# A nanobody on a FeoA-like domain: mutations at the interface, step by step

The surface that the binder covers is mostly greasy. Phenylalanines from the target's helices sit beside a strand whose backbone is open to hydrogen bonding, prolines line one side, and a single glutamate supplies the only charge among the residues at the site. The target is a bacterial ferrous iron transporter FeoA-like domain-containing protein, and the binder is a nanobody of 124 residues. Both the structures and the shifts in binding described here are a computer model's predictions; none of them has been observed in an experiment.

Target sequence: MVSLVEIKVGQRVEILDFIDSTVSRFFSCFGIEKGQQITCIAKPGPVIIQRNQQEIAVGRDLSKQIYVKVI

Starting nanobody: QVQLQESGGGLVQTGGSLRLSCKASGRTSGTNYMAWSRQAPGKQREFVASIRRSGGRTYYSGSVKGRFTVSRDNAKETVYLQMNDLKPEDSAVYYCAASRYLVIGDYTGLGTYWGRGTQVTVSS

A model of the two together, with the target as the first chain:
């Protein structure tokens, strides 16, 4: 289990958990939830993830608060 | 190169309403989202609302959901933020952004353009 900020470009990961319920509810506003598989496509500062056809920029501080596993 | 100009800020009493506008000009074809963020003195900039240019899907922070509505007029290259039931904690500089990505959290980098901001002050 690592945080989203730690993954490398090209890695595919599954969202395992969030640091707390406040962070979980915040990400749920964007449809980002436990069990989803995402790919890191770039890290120009934020972590750029791809979920299906959607590219999402997650700020570096928030990326530390999402726990994932590399798959 | 995208230029963004916010307008519509001002002083309003608690419970009141304001409508913010953000007009985009320049090369807008690569910007898939328009968004509103805000920053109060001494606080970090926080996400308020976002709208996808195609399809019009909207996203709201929990603190404004049900009170604020983001909308767009693609013909005018303008996005709006209708703010109802305003509270003192809504006082902030409101920034418009245009970006390729759906931006979550504070973000600076290539593909994101910001306006200069418009002040909203909600009095007791």
């Amino acid at each position: 289990m690592v945080s989203l900020v730690e993954i490398k470009v090209g890695q595919r990961v599954e969202i395992l958990d969030f640091i707390d319920s406040t962070v979980s509810r915040f990400f749920s506003c964007f449809g980002i939830e436990k069990g989803q598989q995402i790919t890191c496509i770039a890290k120009p500062g934020p972590v750029i993830i791809q979920r299906n056809q959607q590219e999402i920029a997650v700020g570096r501080d928030l990326s530390k608060q999402i726990y994932v596993k590399v798959i | 190169q995208v230029q963004l100009q916010e307008s519509g800020g001002g002083l309003v009493q608690t419970g009141g309403s304001l409508r913010l506008s953000c007009k985009a000009s320049g090369r807008t074809s690569g910007t898939n989202y328009m968004a509103w963020s805000r920053q109060a003195p001494g606080k970090q900039r926080e996400f308020v609302a976002s709208i996808r240019r195609s399809g019009g899907r909207t996203y709201y922070s929990g603190s404004v959901k049900g009170r604020f509505t983001v909308s767009r007029d693609n013909a005018k290259e303008t996005v709006y933020l209708q703010m109802n039931d305003l509270k003192p904690e809504d006082s902030a500089v409101y920034y418009c952004a245009a970006s390729r990505y759906l931006v979550i959290g504070d973000y600076t980098g290539l593909g994101t353009y910001w306006g200069r901001g418009t002040q909203v002050t909600v009095s007791s």

Residues are numbered sequentially along each chain. On the target, F26, F27 and F30 form the greasy helical part, Q54 to V58 lie in a strand, and P44 and P46 are in a loop. In the starting nanobody, CDR3 does most of the work. R100 forms a salt bridge with target E55, Y101 lies against I48, E55 and A57, and Y107 meets P46. L102 and I104 pair backbone to backbone with the target strand while their side chains rest on greasy residues. Outside CDR3, F47 and Y59 both touch F30, and Y59 also hydrogen-bonds to Q54.

Each step is compared with the baseline, the best design so far. Mutations are carried forward only when they rank better.

1. What happens with Y101D, which puts a short, negatively charged side chain in the middle of CDR3? It ranks worse in the prediction, and the baseline stands. Y101 lies against target I48, E55 and A57, whereas D101 has no reliably modelled position. A likely reason is charge: aspartate and E55 are both negative and should repel.

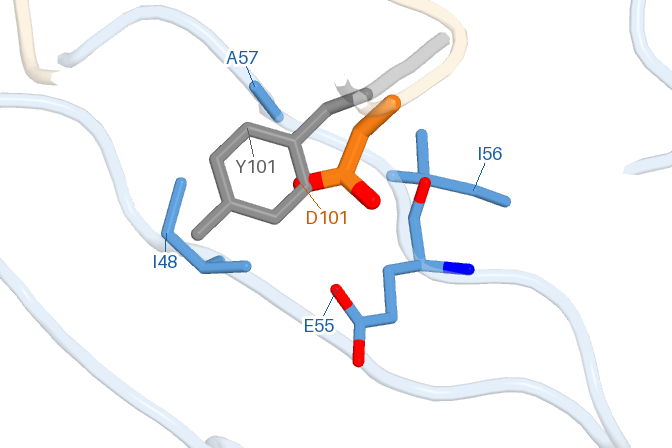
Y101D laid onto the earlier design's pose, with the old side chain in gray, the new one in orange and target residues I48, E55, I56 and A57 in blue. Throughout, dashed lines are the polar contacts of just the one model drawn; the text goes by what most predictions agree on, which may be fewer bonds.

2. Does CDR1 need its tyrosine, or will Y33L serve? The mutation is predicted to weaken binding, so Y33 stays. The tyrosine makes only slight contact with target Q54, and the model cannot place the leucine with confidence. Leucine cannot hydrogen-bond through its side chain, which may make it a poorer neighbor for a polar glutamine.

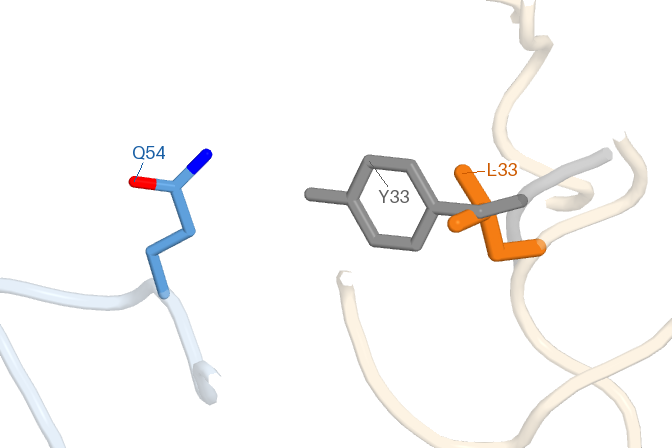
Y33L beside target residue Q54.

3. L102 sits on a greasy part of the target; how does the larger, aromatic L102F compare? Computed binding goes down, and the mutation is dropped. L102 touches I56 with its side chain and pairs through its backbone with E55 and A57, but the model gives F102 no dependable placement. The ring is perhaps too bulky for a space that leucine fills.

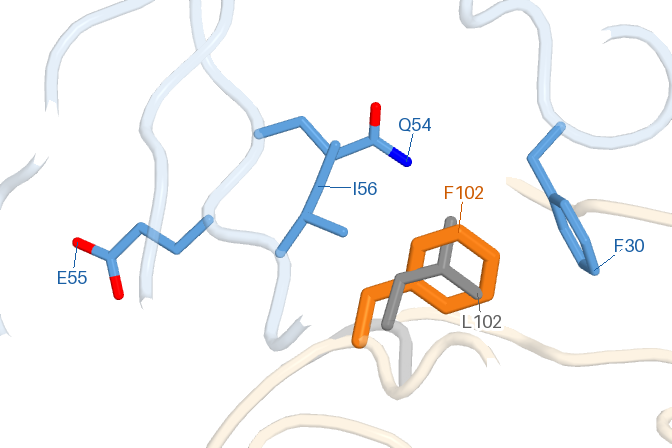
L102F with target residues F30, Q54, E55 and I56.

4. What if two CDR3 tyrosines shrink together, as Y101N + Y107G? The pair ranks worse in the model, and the baseline is unchanged. Y101 covers I48, E55 and A57, and Y107 covers P46; neither replacement is placed with confidence. Both are smaller and offer less surface to the target, a plausible cause, though the step cannot say which mutation matters more.

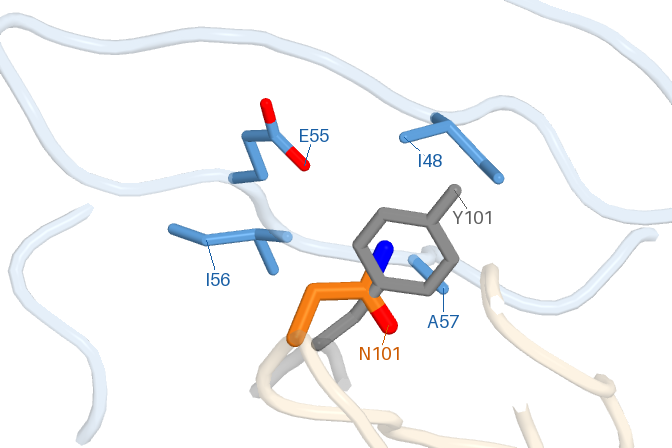
Y101N, one of the two mutations, with target residues I48, E55, I56 and A57.

5. Y59 both touches F30 and hydrogen-bonds to Q54; what does Y59I change? Almost nothing: predicted binding is about the same, and the baseline keeps its tyrosine. I59 still rests on F30 but loses the bond to Q54. Elsewhere, the side chain of Y33 gains hydrogen bonds to E55, including its backbone, and R52 gains a salt bridge with E55. These gains may offset the loss.

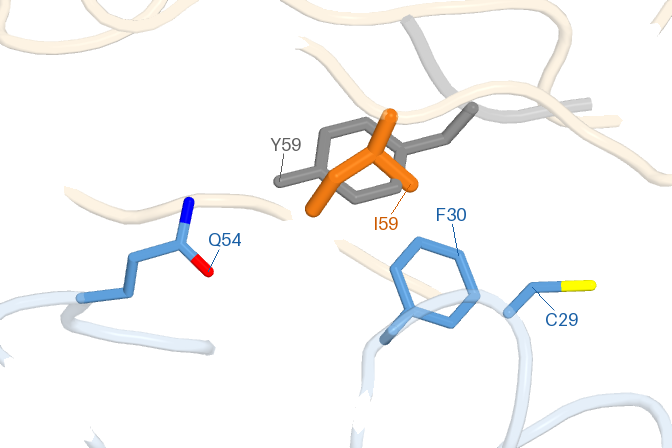
Y59I with target residues C29, F30 and Q54.

6. Does an aromatic ring with a hydroxyl do any better at position 102, as L102Y? No, this mutation also ranks worse in the prediction and is not kept. The leucine's contact with I56 and its backbone pairing with E55 and A57 are again replaced by a side chain with no trustworthy position. As with phenylalanine, size is the likely problem.

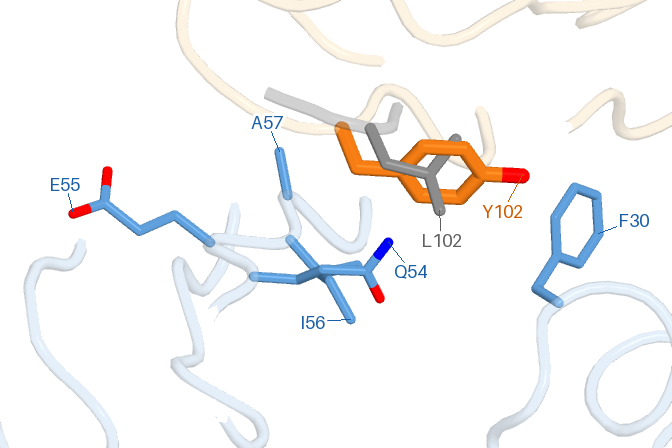
L102Y with target residues F30, Q54, E55, I56 and A57.

7. Position 101 returns with the opposite charge: what does Y101R do? It is predicted to strengthen binding, and R101 joins the baseline. The arginine still lies against I48 and E55, gives up the tyrosine's contact with A57, and adds a salt bridge with E55. Attraction between positive arginine and negative glutamate probably explains the gain, just as repulsion would count against aspartate here.

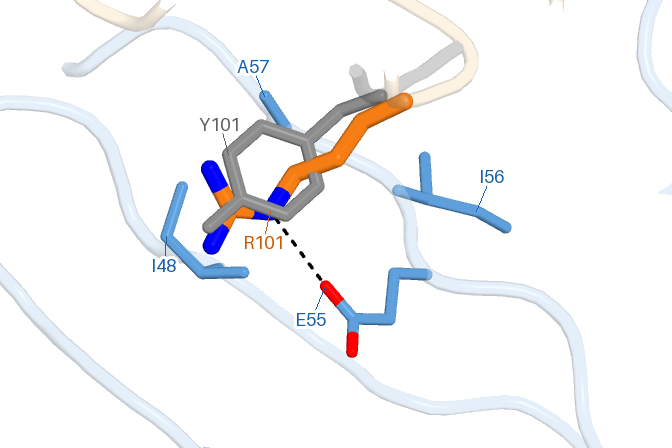
Y101R with target residues I48, E55, I56 and A57.

8. Isoleucine and leucine are equally greasy and contain the same atoms, so is I104L neutral? It is not; computed binding goes down, and I104 stays. L104 keeps its contacts with F27, F30 and I56 and its backbone bonds with A57 and G59, but it no longer touches F26. The different branching of the side chain may fit this greasy pocket less well.

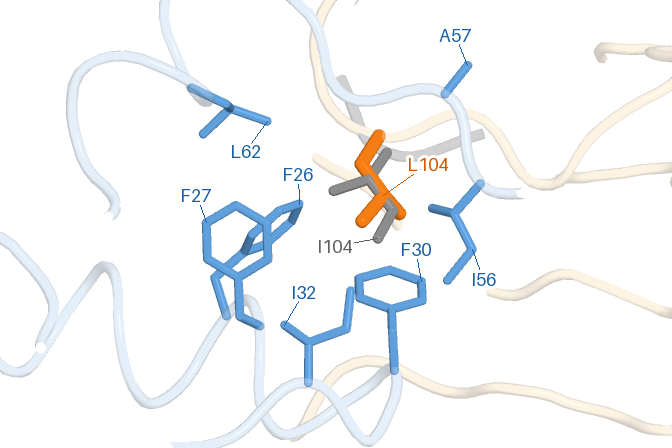
I104L with target residues F26, F27, F30, I32, I56, A57 and L62.

9. What comes of G30S + Y107F, one mutation in CDR1 and one in CDR3? Together they rank better in the model, and both enter the baseline. Residue 30 has no lasting target contact before or after. Y107 touches P46 and A57, and F107 touches these and G59 as well. Losing the hydroxyl makes the ring greasier, which may suit these nonpolar neighbors, but the step does not separate the two mutations.

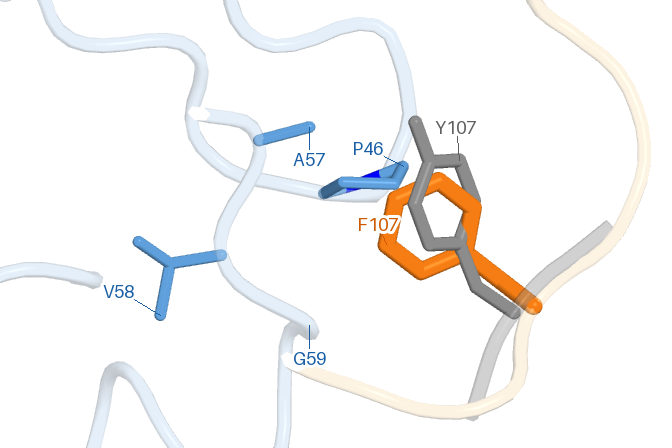
Y107F, one of the two mutations, with target residues P46, A57, V58 and G59.

10. Can CDR3 take one extra carbon between its two greasy anchors, as V103I? The prediction is far worse binding, and the mutation is discarded. V103 only grazes F30 and A57, while I103 cannot be placed reliably. There may be little room here for a larger side chain.

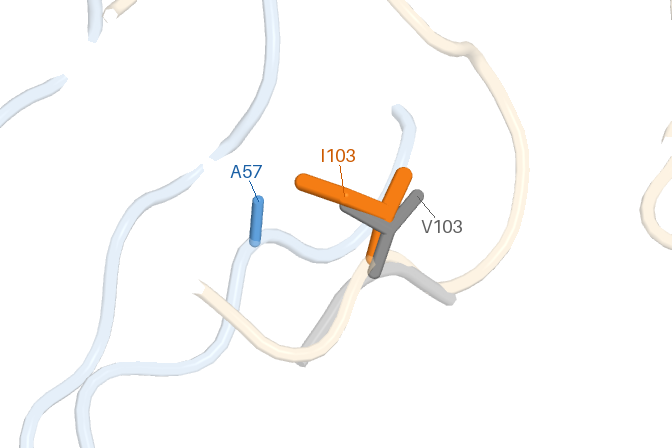
V103I with target residue A57.

11. T108 has no steady contact with the target; does that make T108N harmless? Far from it: the mutation ranks far worse in the model, and T108 remains. N108 has no steady target contact either, so the contacts leave this result unexplained.

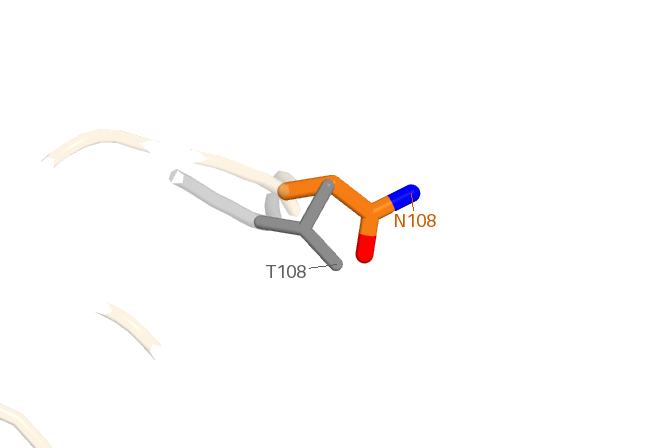
T108N, with no target residue close enough to be drawn.

12. Asparagine is close to leucine in size but polar; how does L102N fare? It is predicted to weaken binding greatly, and the baseline holds. L102 now touches both F30 and I56 while its backbone pairs with E55 and A57, but N102 has no confident placement. Here polarity, rather than bulk, is the likely fault, since a polar group gains little beside F30 and I56.

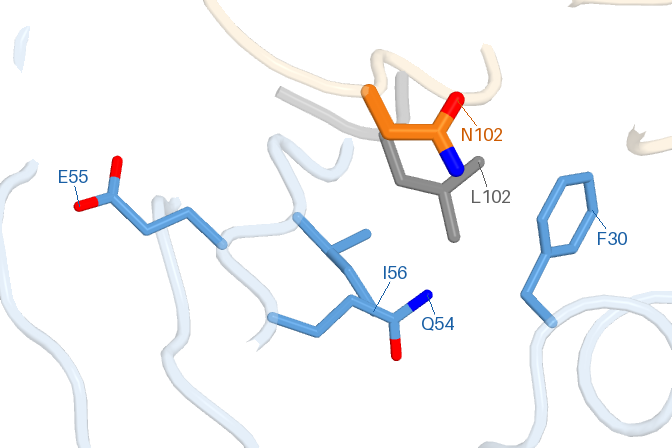
L102N with target residues F30, Q54, E55 and I56.

13. Would the same polar side chain be accepted at the other anchor, as I104N? Computed binding drops sharply, and the mutation is rejected. I104 reaches F26, F27, F30 and I56 and bonds through its backbone with A57 and G59; the model finds no secure position for N104. A polar amide is probably a poor match for three phenylalanines and an isoleucine.

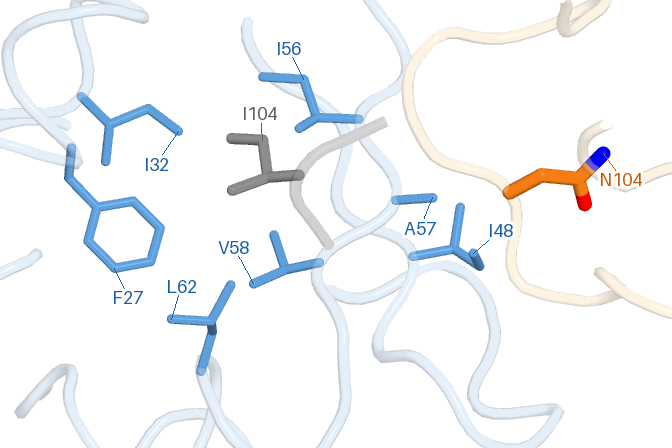
I104N laid onto the earlier design's pose, with target residues F27, I32, I48, I56, A57, V58 and L62.

14. What if S30G + R101Y restore two of the starting residues? The pair ranks far worse in the prediction, so S30 and R101 stay. Y101 still touches I48, E55 and A57 but cannot form the arginine's salt bridge with E55. Y33 also loses its hydrogen bond to Q54, and L110 its contacts with P44 and P46. The lost charge pairing is a reasonable suspect, though the two mutations are not tested apart.

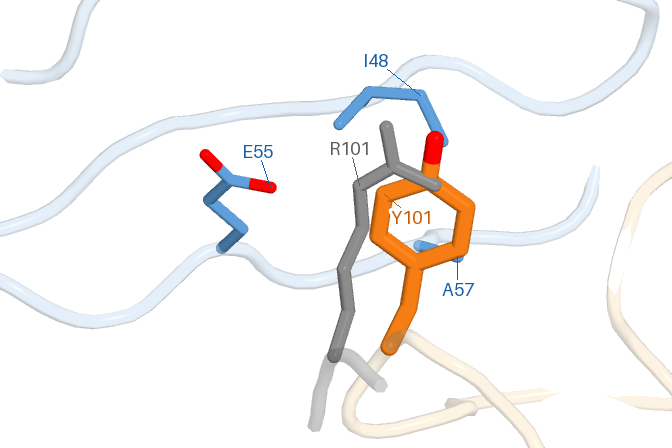
R101Y, one of the two mutations, with target residues I48, E55 and A57.

15. Could phenylalanine at 102 work if its neighborhood changes too, as L102F + G105L? The pair is predicted to bind far more weakly and is not kept. L102 loses its well-defined place on F30 and I56, and G105, which has only a slight contact with L62, becomes a leucine that the model cannot place. Both mutations add bulk, which may crowd the interface, but their shares are unknown.

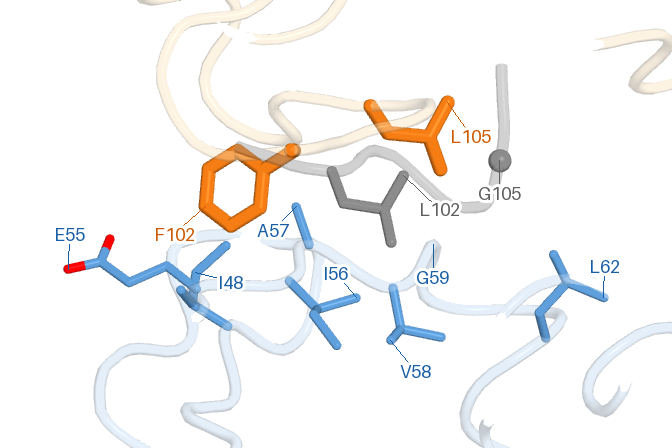
L102F + G105L laid onto the earlier design's pose, with target residues I48, E55, I56, A57, V58, G59 and L62.

16. T112 lies in CDR3 without steady target contact; does T112V matter? It does, since the mutation ranks better in the model and V112 joins the baseline. The valine makes no steady target contact either, so the contacts do not show where the gain comes from.

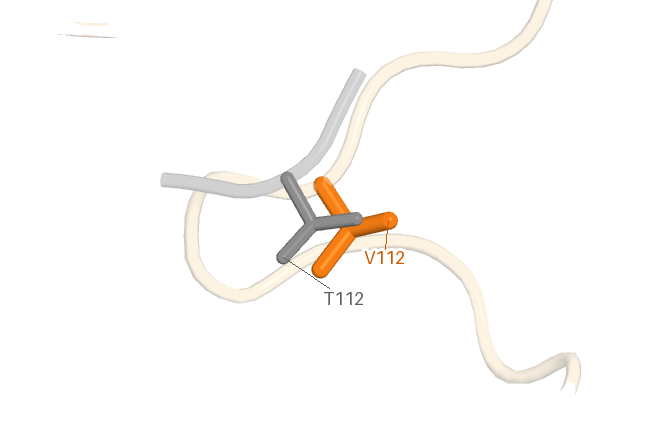
T112V, with no target residue close enough to be drawn.

17. How does the proline side of the site respond to F107Y + L110N? Predicted binding falls by a large margin, and the baseline keeps F107 and L110. Y107 holds P46 and A57 but loses G59, while N110 loses both P44 and P46. F47 gains a contact with F26, evidently not enough to compensate. Both mutations add polarity beside nonpolar residues, a likely cause, but their effects cannot be divided.

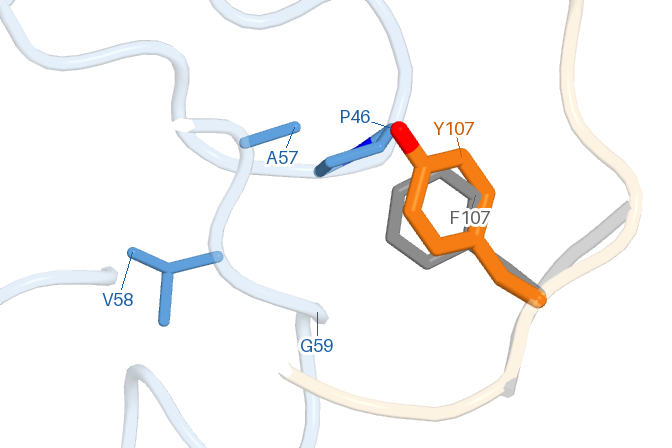
F107Y, one of the two mutations, with target residues P46, A57, V58 and G59.

18. Can a long, positively charged side chain replace the anchor, as I104K? It ranks far worse in the prediction, and I104 stays. The isoleucine's contacts with F26, F27, F30 and I56 give way to a lysine with no dependable position. Burying a charge among greasy side chains is expected to be costly.

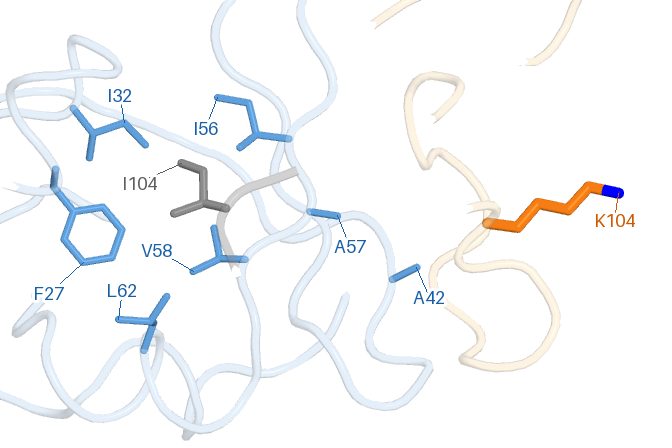
I104K laid onto the earlier design's pose, with target residues F27, I32, A42, I56, A57, V58 and L62.

The best design overall is therefore the starting nanobody with G30S, Y101R, Y107F and T112V, predicted to bind far more strongly than the start.

Final nanobody: QVQLQESGGGLVQTGGSLRLSCKASGRTSSTNYMAWSRQAPGKQREFVASIRRSGGRTYYSGSVKGRFTVSRDNAKETVYLQMNDLKPEDSAVYYCAASRRLVIGDFTGLGVYWGRGTQVTVSS

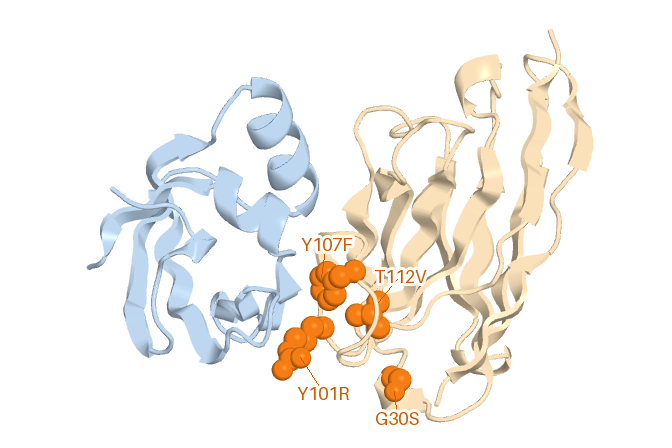
The whole final complex, target in pale blue and binder in pale orange, with the side chains that differ from the start as orange spheres.

What does this target want from a binder? The predictions favor greasy side chains of the right shape at the center of CDR3. At 104, isoleucine on F26, F27, F30 and I56 outranks leucine, asparagine and lysine. At 102, leucine on F30 and I56 outranks phenylalanine, tyrosine and asparagine, so both aromatic bulk and polarity are best avoided. Both residues also pair through their backbones with the target strand.

E55 calls for positive charge. R100 and R101 both form salt bridges with it, and at 101 arginine outranks tyrosine while aspartate ranks below it. Near P44, P46 and G59, the predictions lean toward nonpolar F107 and L110, with some doubt, because mutations there were always tested in pairs.

At the edge, Y33 is favored over leucine beside Q54, while position 59 accepts tyrosine or isoleucine about equally, both resting on F30. V103 is best left alone. T108 and V112 are favored too, for reasons the contacts do not reveal: a residue that does not touch the target can still matter to the prediction.